# Mutating a minibinder against a Capnocytophaga SCP domain-containing protein

Target, an SCP domain-containing protein from Capnocytophaga: MMKKLFFLFLALLSLQCSKSQDSETTGSSSNKMLTLINQQRQKGCNCGSNYFKPVPPVKWNKTIEKVAKAHSDDMLKRNELTHYSKNGQDPGRRLTNAGYKWATWAENVAMGQQNEEEAMKSWLESPLHCANIMNAQVTEVGVARSGKYWTQLFAAPYP

Starting minibinder: MPRMIIIVRNNGETLVVYRHPDGYYTIATMTPNGNPDPGQQFGFRPDDDDDDDDDDDDDDDDEEERERRERFEEFVRRRLELFLDQRRR

The predicted pose of the binder on its target:
């Protein structure tokens, strides 16, 4: 069995896994990010030295996505990586102002990652960001990019 | 005004738990200069203490709410452990 054939076989297998792009009205970036998030949540994760067991998948939420986009736009406009809006509001206030009544939330931000895979890898390699992704209390997510700035916002609605 | 109720320092970073006037909590990290750590933040809204004082609240939801609160408290504890276990790079 030749090692060269083994490489070609692996490349072909990776190509066969890319069926997710053909269908929905959901943007391909939101589909990709949701898939990456839920793949990780389903597997569990070592966040630094601490293991987080598998948790239920989250659902995409358009209101949360809009909040994440507005925050990424704000960070780009101010050239500042921060969780706080120009008026000092935290992510919970931003969600409330958008009409999302939350019981809990968690936010990751990033600057400079080129795509969804890089942003996820960066967050997962950081123990505190990883813990936000593996949070068992959140049920919904929205992620958005503006220029080099990313906002990944998880939440659960208040019952 | 939010109140700092827990302050933990590690390797020049600070983790702060705030209680807000509206009865919710946030957890933030700060750089050595007191600026918010740009990477992550977390918030939690328990039931208000006054709202939990209705005398006949023996709904099934009360046990679920207690369990949710306990899981949240464990998550906060684990997050504090992650923060304390970090090495600065």

All structures here, and all verdicts on whether a mutation strengthens, weakens or preserves binding, are computed rather than measured.

## Trial 1: Thr26 to Arg

The starting design is our first template. Its Thr26, on the third strand, rests against the target's Trp105. With Arg here, the modelled interaction gets weaker. No reliable pose emerges, perhaps because a long, charged side chain fits poorly beside the indole ring.

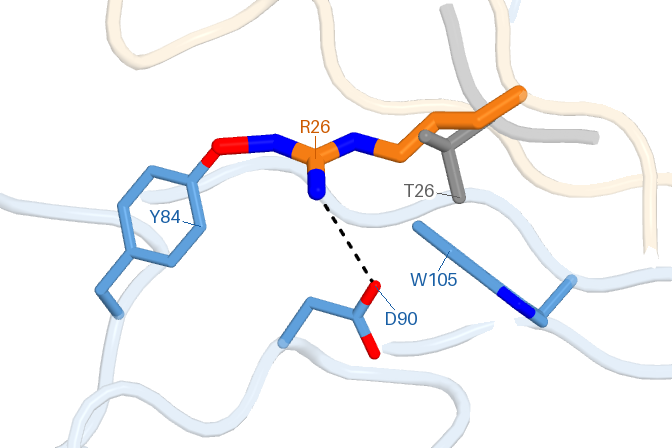
Thr26 to Arg near the target's Tyr84, Asp90 and Trp105, with the old side chain gray, the new one orange and target residues blue. Throughout, dashed lines are the polar contacts of just the one model drawn; only those that persist from model to model count as bonds in the text.

## Trial 2: Gly43 to Tyr and Glu81 to Leu

The binder's Gly43, on the fourth strand, hydrogen-bonds through its backbone to the target's Thr104 and Trp105, while its helical Glu81 grazes target Asn50. The pair is expected to hurt. The pose is again uncertain. Tyrosine might crowd the strand pairing, but neither mutation is tested alone.

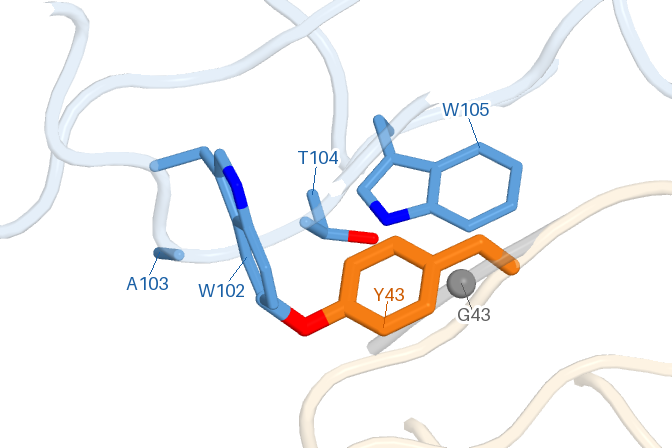
Gly43 to Tyr, with target residues Trp102 to Trp105.

## Trial 3: Arg79 to Tyr

On the binder's helix, Arg79 hydrogen-bonds to the target's Asn132. Tyrosine proves superior by the score and enters the template. It gives up that bond and lies against target Leu128, while binder Tyr24 gains contact with target Asp90. Covering a leucine with a ring is probably worth more than a flexible polar link.

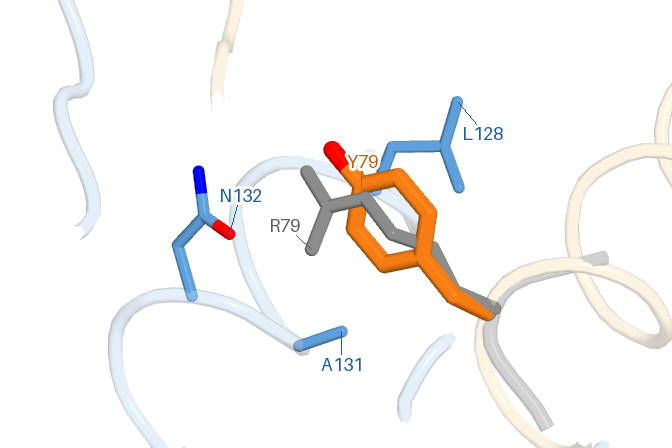
Arg79 to Tyr, with the target's Leu128, Ala131 and Asn132.

## Trial 4: Tyr24 to Phe

Tyr24, on the binder's third strand, hydrogen-bonds to the target's Asp90 and Arg93 and nestles against both, as well as Trp102. Removing its hydroxyl is predicted to be harmful. Phenylalanine retains only the Trp102 contact, and binder Pro38 loses a backbone bond to target His83. The hydroxyl seems to anchor the ring at this charged pair.

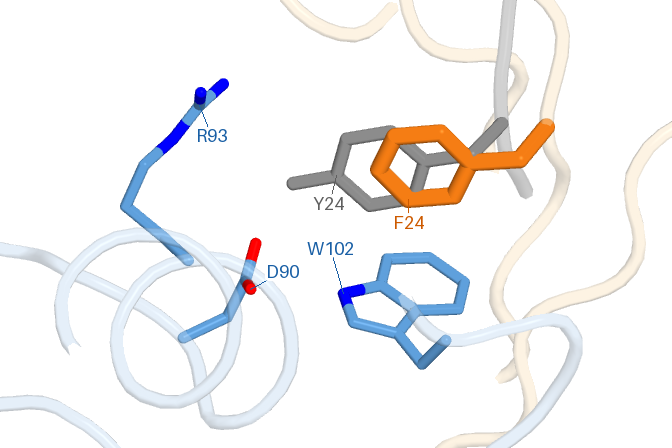
Tyr24 to Phe, with the target's Asp90, Arg93 and Trp102.

## Trial 5: Gly39 to Thr and Asp48 to Met

The backbone of binder Gly39 bonds to the target's His83, Val109 and His129, and the binder's loop residue Asp48 brushes target Tyr158. The modelled interaction is essentially unchanged, so the template stays. Threonine keeps the backbone bonds and adds side-chain contact and a hydrogen bond with His129, while methionine leans on Tyr158. These extra contacts bring no evident gain.

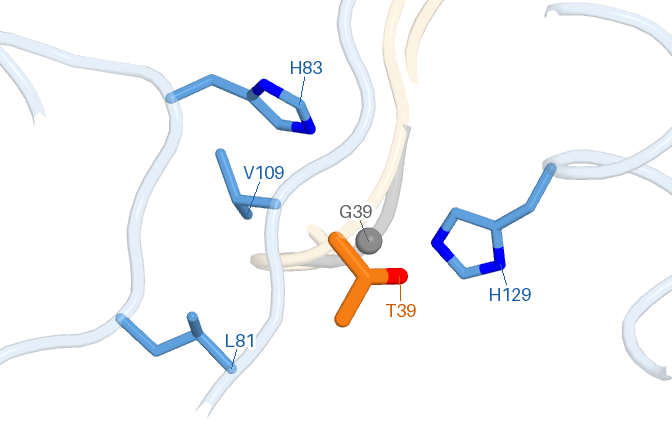
Gly39 to Thr, with the target's Leu81, His83, Val109 and His129.

## Trial 6: Arg71 to Leu

Arg71, on the binder's helix, lies against the target's Gln137. Leucine is predicted to be harmless, but is not adopted. It touches the same glutamine, suggesting that the charge matters little.

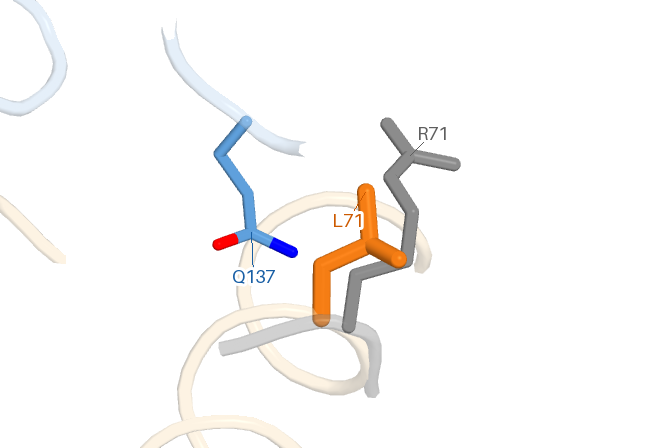
Arg71 to Leu beside the target's Gln137.

## Trial 7: Gln40 to Pro

Gln40, on the binder's fourth strand, contacts the target's Leu128 and His129 and makes a backbone bond to His83. With proline the modelled interaction gets stronger, and the mutation is carried forward.

Proline keeps the Leu128 and His129 contacts but loses the His83 bond. Other backbone bonds go too, from binder Gly39 to target Val109 and His129, and from binder Gln41 to His83. The contacts therefore don't explain the gain, though the rigid ring may hold this stretch in a favorable shape.

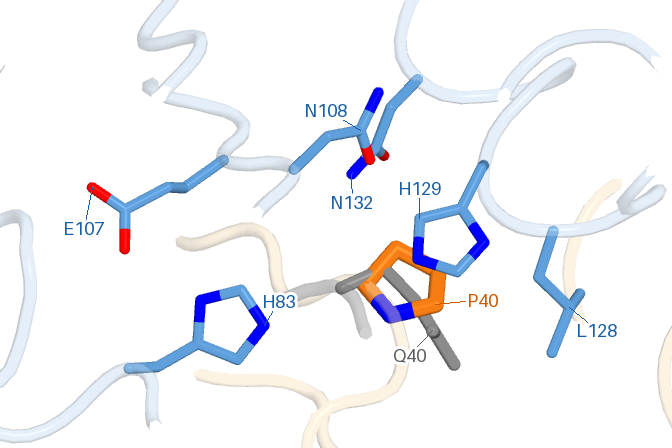
Gln40 to Pro, with target residues including His83, Leu128 and His129.

## Trial 8: Arg71 to Met

In this template, binder Arg71 only skims the target's Gln137. Methionine is level by the score and is not kept. It sits more fully against Gln137, while binder Asp48 loses a backbone bond to target Tyr158. Again the position looks permissive.

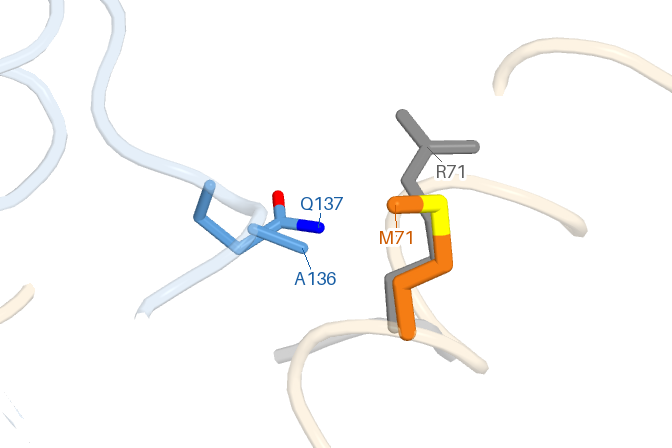
Arg71 to Met, with the target's Ala136 and Gln137.

## Trial 9: Pro40 to Arg and Gln86 to Arg

Binder Pro40 sits against the target's Leu128 and His129, and Gln86, just past the binder's helix, lightly touches Leu128. Together the arginines are predicted to be very harmful.

Arg40 keeps proline's contacts and restores the backbone bond to target His83, but Arg86 finds no stable partner. Binder Gly39 regains its bond to His129, while binder Gln41 loses one to target Asn132. Lost rigidity or added charge near Leu128 could be responsible, and the two mutations cannot be separated.

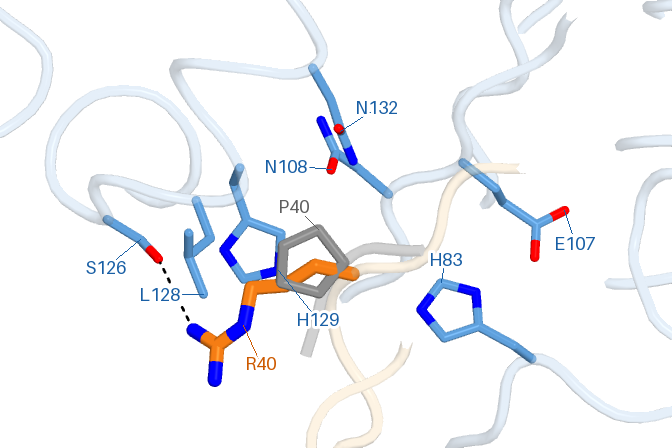
Pro40 to Arg, with target residues including His83, Leu128, His129 and Asn132.

## Trial 10: Tyr24 to Phe and Arg78 to Met

Binder Tyr24 now hydrogen-bonds to the target's Asp90 and also touches Trp102. Arg78, on the binder's helix, bonds to the backbone of target Tyr51 and lies along Phe52. This combination is inferior by the score. Phe24 contacts target Arg93 and Trp102, and Met78 still reaches Phe52, but both hydrogen bonds vanish. Since Phe24 alone was unfavorable earlier, Met78 need not be at fault.

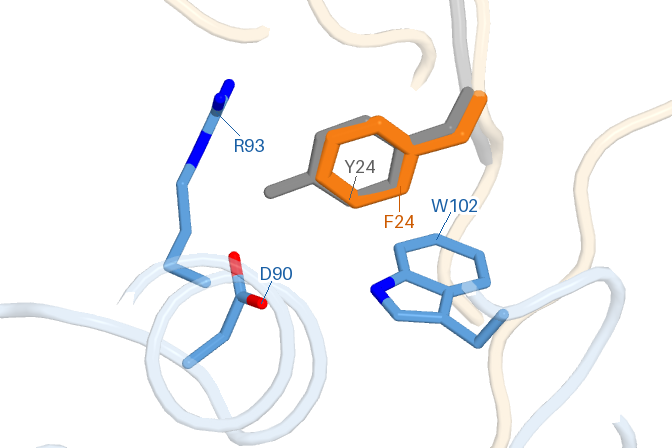
Tyr24 to Phe amid the target's Asp90, Arg93 and Trp102.

## Trial 11: Gly39 to Arg

Binder Gly39 now has a backbone bond to the target's His83. Arginine is expected to hurt. That bond survives and binder Pro46 gains one to target Tyr158, so the contacts offer no explanation. As threonine was tolerated in an earlier pair, arginine's length or charge may be the problem.

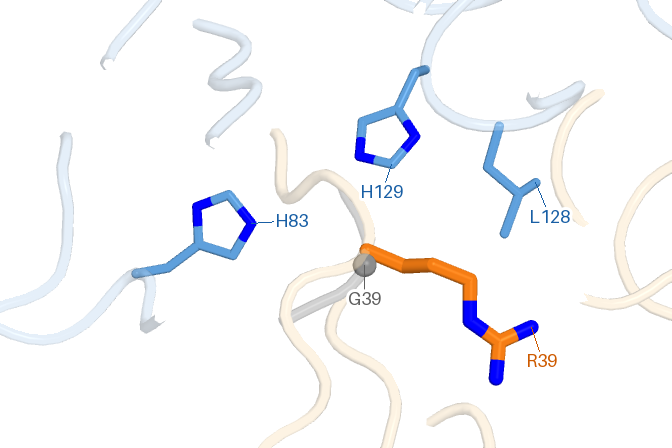
Gly39 to Arg, with the target's His83, Leu128 and His129.

## Trial 12: Phe44 to Tyr and Leu82 to Val

Phe44, on the binder's fourth strand, grazes the target's Trp102, Ala103 and Thr104. Leu82, on the binder's helix, sits among target Cys47, Asn50, Phe52, Pro127 and Leu128. The pair is predicted to be helpful, and both join the template.

Tyr44 remains marginal, and Val82 keeps all of leucine's partners except Cys47. Hydrogen bonds appear from binder Arg71 to target Gln137 and from binder Asp85 to target Asn50. The smaller valine may let the helix settle better, although neither mutation can be credited alone.

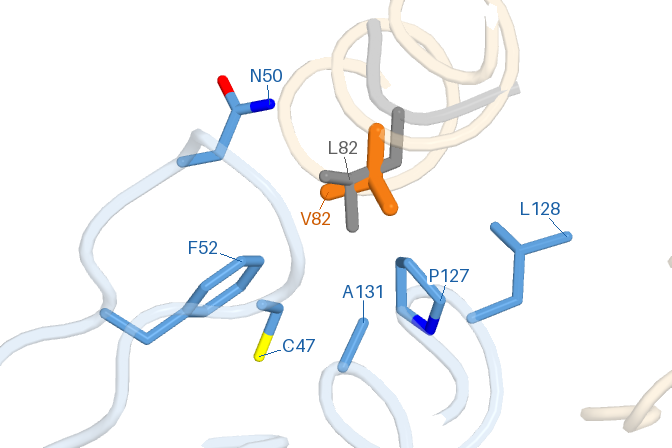
Leu82 to Val, with target residues including Cys47, Asn50, Phe52, Pro127 and Leu128.

## Trial 13: Pro46 to Leu and Arg78 to Ile

The binder's loop residue Pro46 brushes the target's Tyr158, while its Arg78 engages target Phe52 and the Tyr51 backbone. After both mutations the modelled interaction gets weaker.

Leu46 makes no lasting contact, and Ile78 keeps Phe52 but loses the Tyr51 bond. Binder Tyr44 gains contacts with target Thr104 and Gln137, binder Arg71 now bonds to Gln137 through its backbone, and binder Phe75 leaves target Ala131. The missing Tyr51 bond is a plausible cause, but so is a loosened loop.

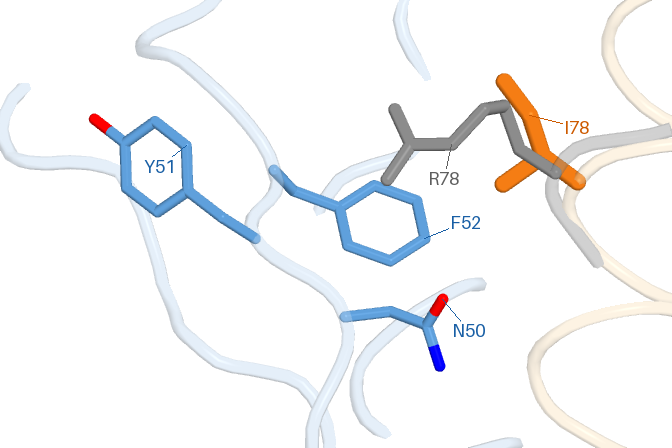
Arg78 to Ile, with the target's Asn50, Tyr51 and Phe52.

## Trial 14: Asp48 to Ser

Binder Asp48 makes only glancing contact with the target's Tyr158. Serine is predicted to be neutral, leaving the template as it is. Its backbone bonds to Tyr158, and the acidic side chain appears dispensable.

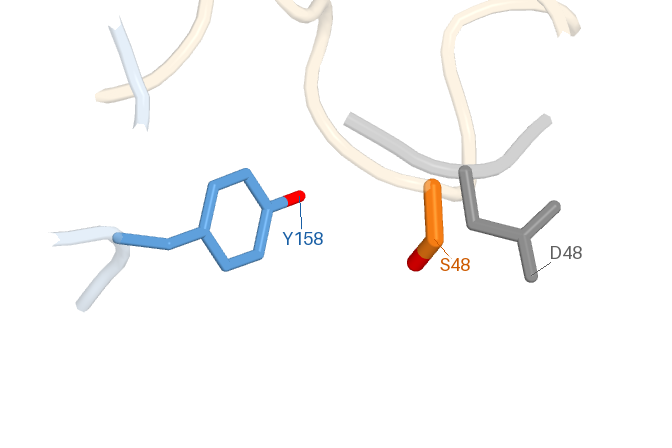
Asp48 to Ser beside the target's Tyr158.

## Trial 15: Pro38 to Asp and Gln41 to Met

The binder's loop residue Pro38 rests on the target's Leu81. Binder Gln41 contacts target His83 and Trp105, hydrogen-bonds to Tyr84, and makes backbone bonds to Glu107 and Asn132. The modelled interaction holds steady, and neither mutation is retained.

Asp38 stays on Leu81 and adds a backbone bond to target His129. Met41 preserves glutamine's backbone bonds and ring contacts, trading the Tyr84 hydrogen bond for nonpolar contact with Tyr84 and target Pro91. That may be an even exchange in such an aromatic pocket.

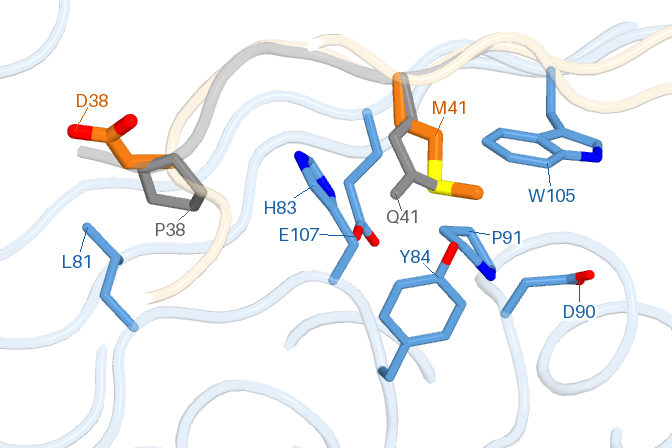
Gln41 to Met and Pro38 to Asp, with target residues including Leu81, His83, Tyr84, Pro91 and Trp105.

## Trial 16: Phe42 to Ile

Phe42, on the binder's fourth strand, covers the target's Ala106. Isoleucine is expected neither to help nor to hurt, so phenylalanine stays. The new side chain only skims target Trp105, Ala106 and Asn132, suggesting that a ring is optional.

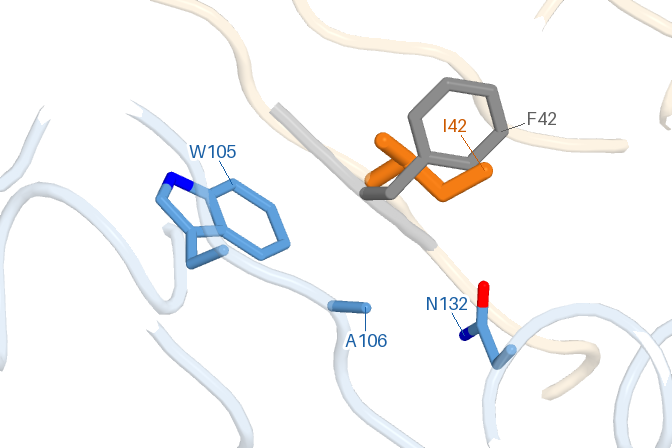
Phe42 to Ile, with the target's Trp105, Ala106 and Asn132.

## Trial 17: Pro38 to Asp

Binder Pro38, which leans on the target's Leu81, is now mutated alone. The result is comparable by the score and is not adopted. Asp38 just grazes target Leu81 and His129. Binder Asp37 gains a hydrogen bond and contact with target Thr82 but approaches the like-charged target Glu80, so the effects may cancel.

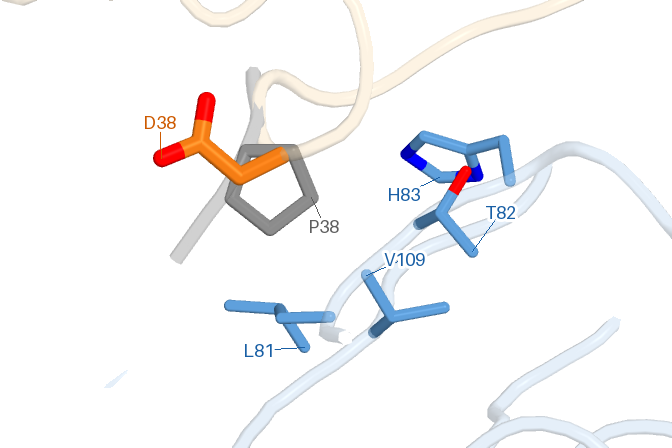
Pro38 to Asp, with the target's Leu81, Thr82, His83 and Val109.

## Trial 18: Pro36 to Val and Phe42 to Tyr

The binder's loop residue Pro36 has no persistent target contact, and its Phe42 lies over target Ala106. These mutations are predicted to be harmful. Val36 also finds no partner, while Tyr42 keeps Ala106 and adds a hydrogen bond to target Thr104. The contacts don't account for the loss, which might reflect a more flexible loop or a poorly accommodated hydroxyl.

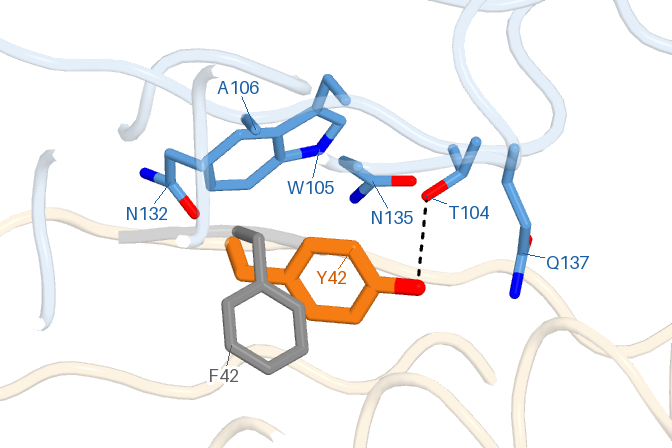
Phe42 to Tyr, with target residues including Thr104, Trp105 and Ala106.

## The final design

The best design is the template from trial 12, carrying Gln40 to Pro, Phe44 to Tyr, Arg79 to Tyr and Leu82 to Val. It is far superior to the start by the score, with a confidently predicted interface.

Final minibinder: MPRMIIIVRNNGETLVVYRHPDGYYTIATMTPNGNPDPGPQFGYRPDDDDDDDDDDDDDDDDEEERERRERFEEFVRRYLEVFLDQRRR

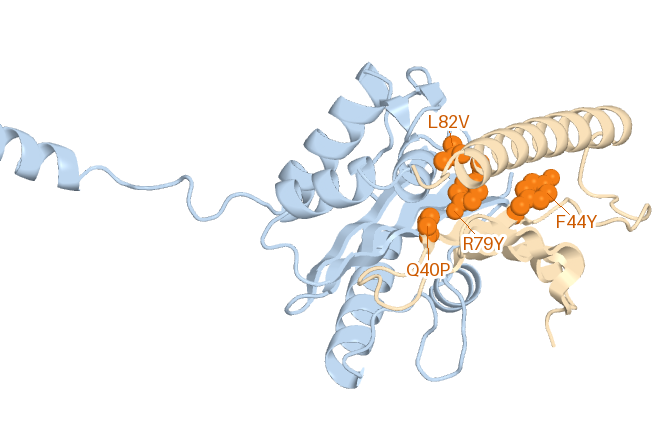
The final complex, with the target pale blue, the binder pale orange and side chains that differ from the start as orange spheres.

## What this target wants

The predictions favor a binder strand whose Gln41, Gly43 and Arg45 pair by their backbones with the target's Glu107, Trp105 and Ala103. Alongside, they favor binder Tyr24, with its hydroxyl at target Asp90 and Arg93, and a compact Thr26 against Trp105. Binder Asp22 forms a salt bridge to Arg93, though it was never varied.

Around the target's Leu128, they favor largely nonpolar binder side chains: rigid Pro40, aromatic Tyr79, and Val82, tested only together with Tyr44. Binder positions 38, 48 and 71 look tolerant, as do Met41 and Ile42.

The predictions argue against arginine at binder position 26 or 39 and against removing the Tyr24 hydroxyl. On weaker evidence from paired mutations, they also disfavor bulk at 43, arginines at 40 and 86, and losing the bond from binder Arg78 to the target's Tyr51 backbone.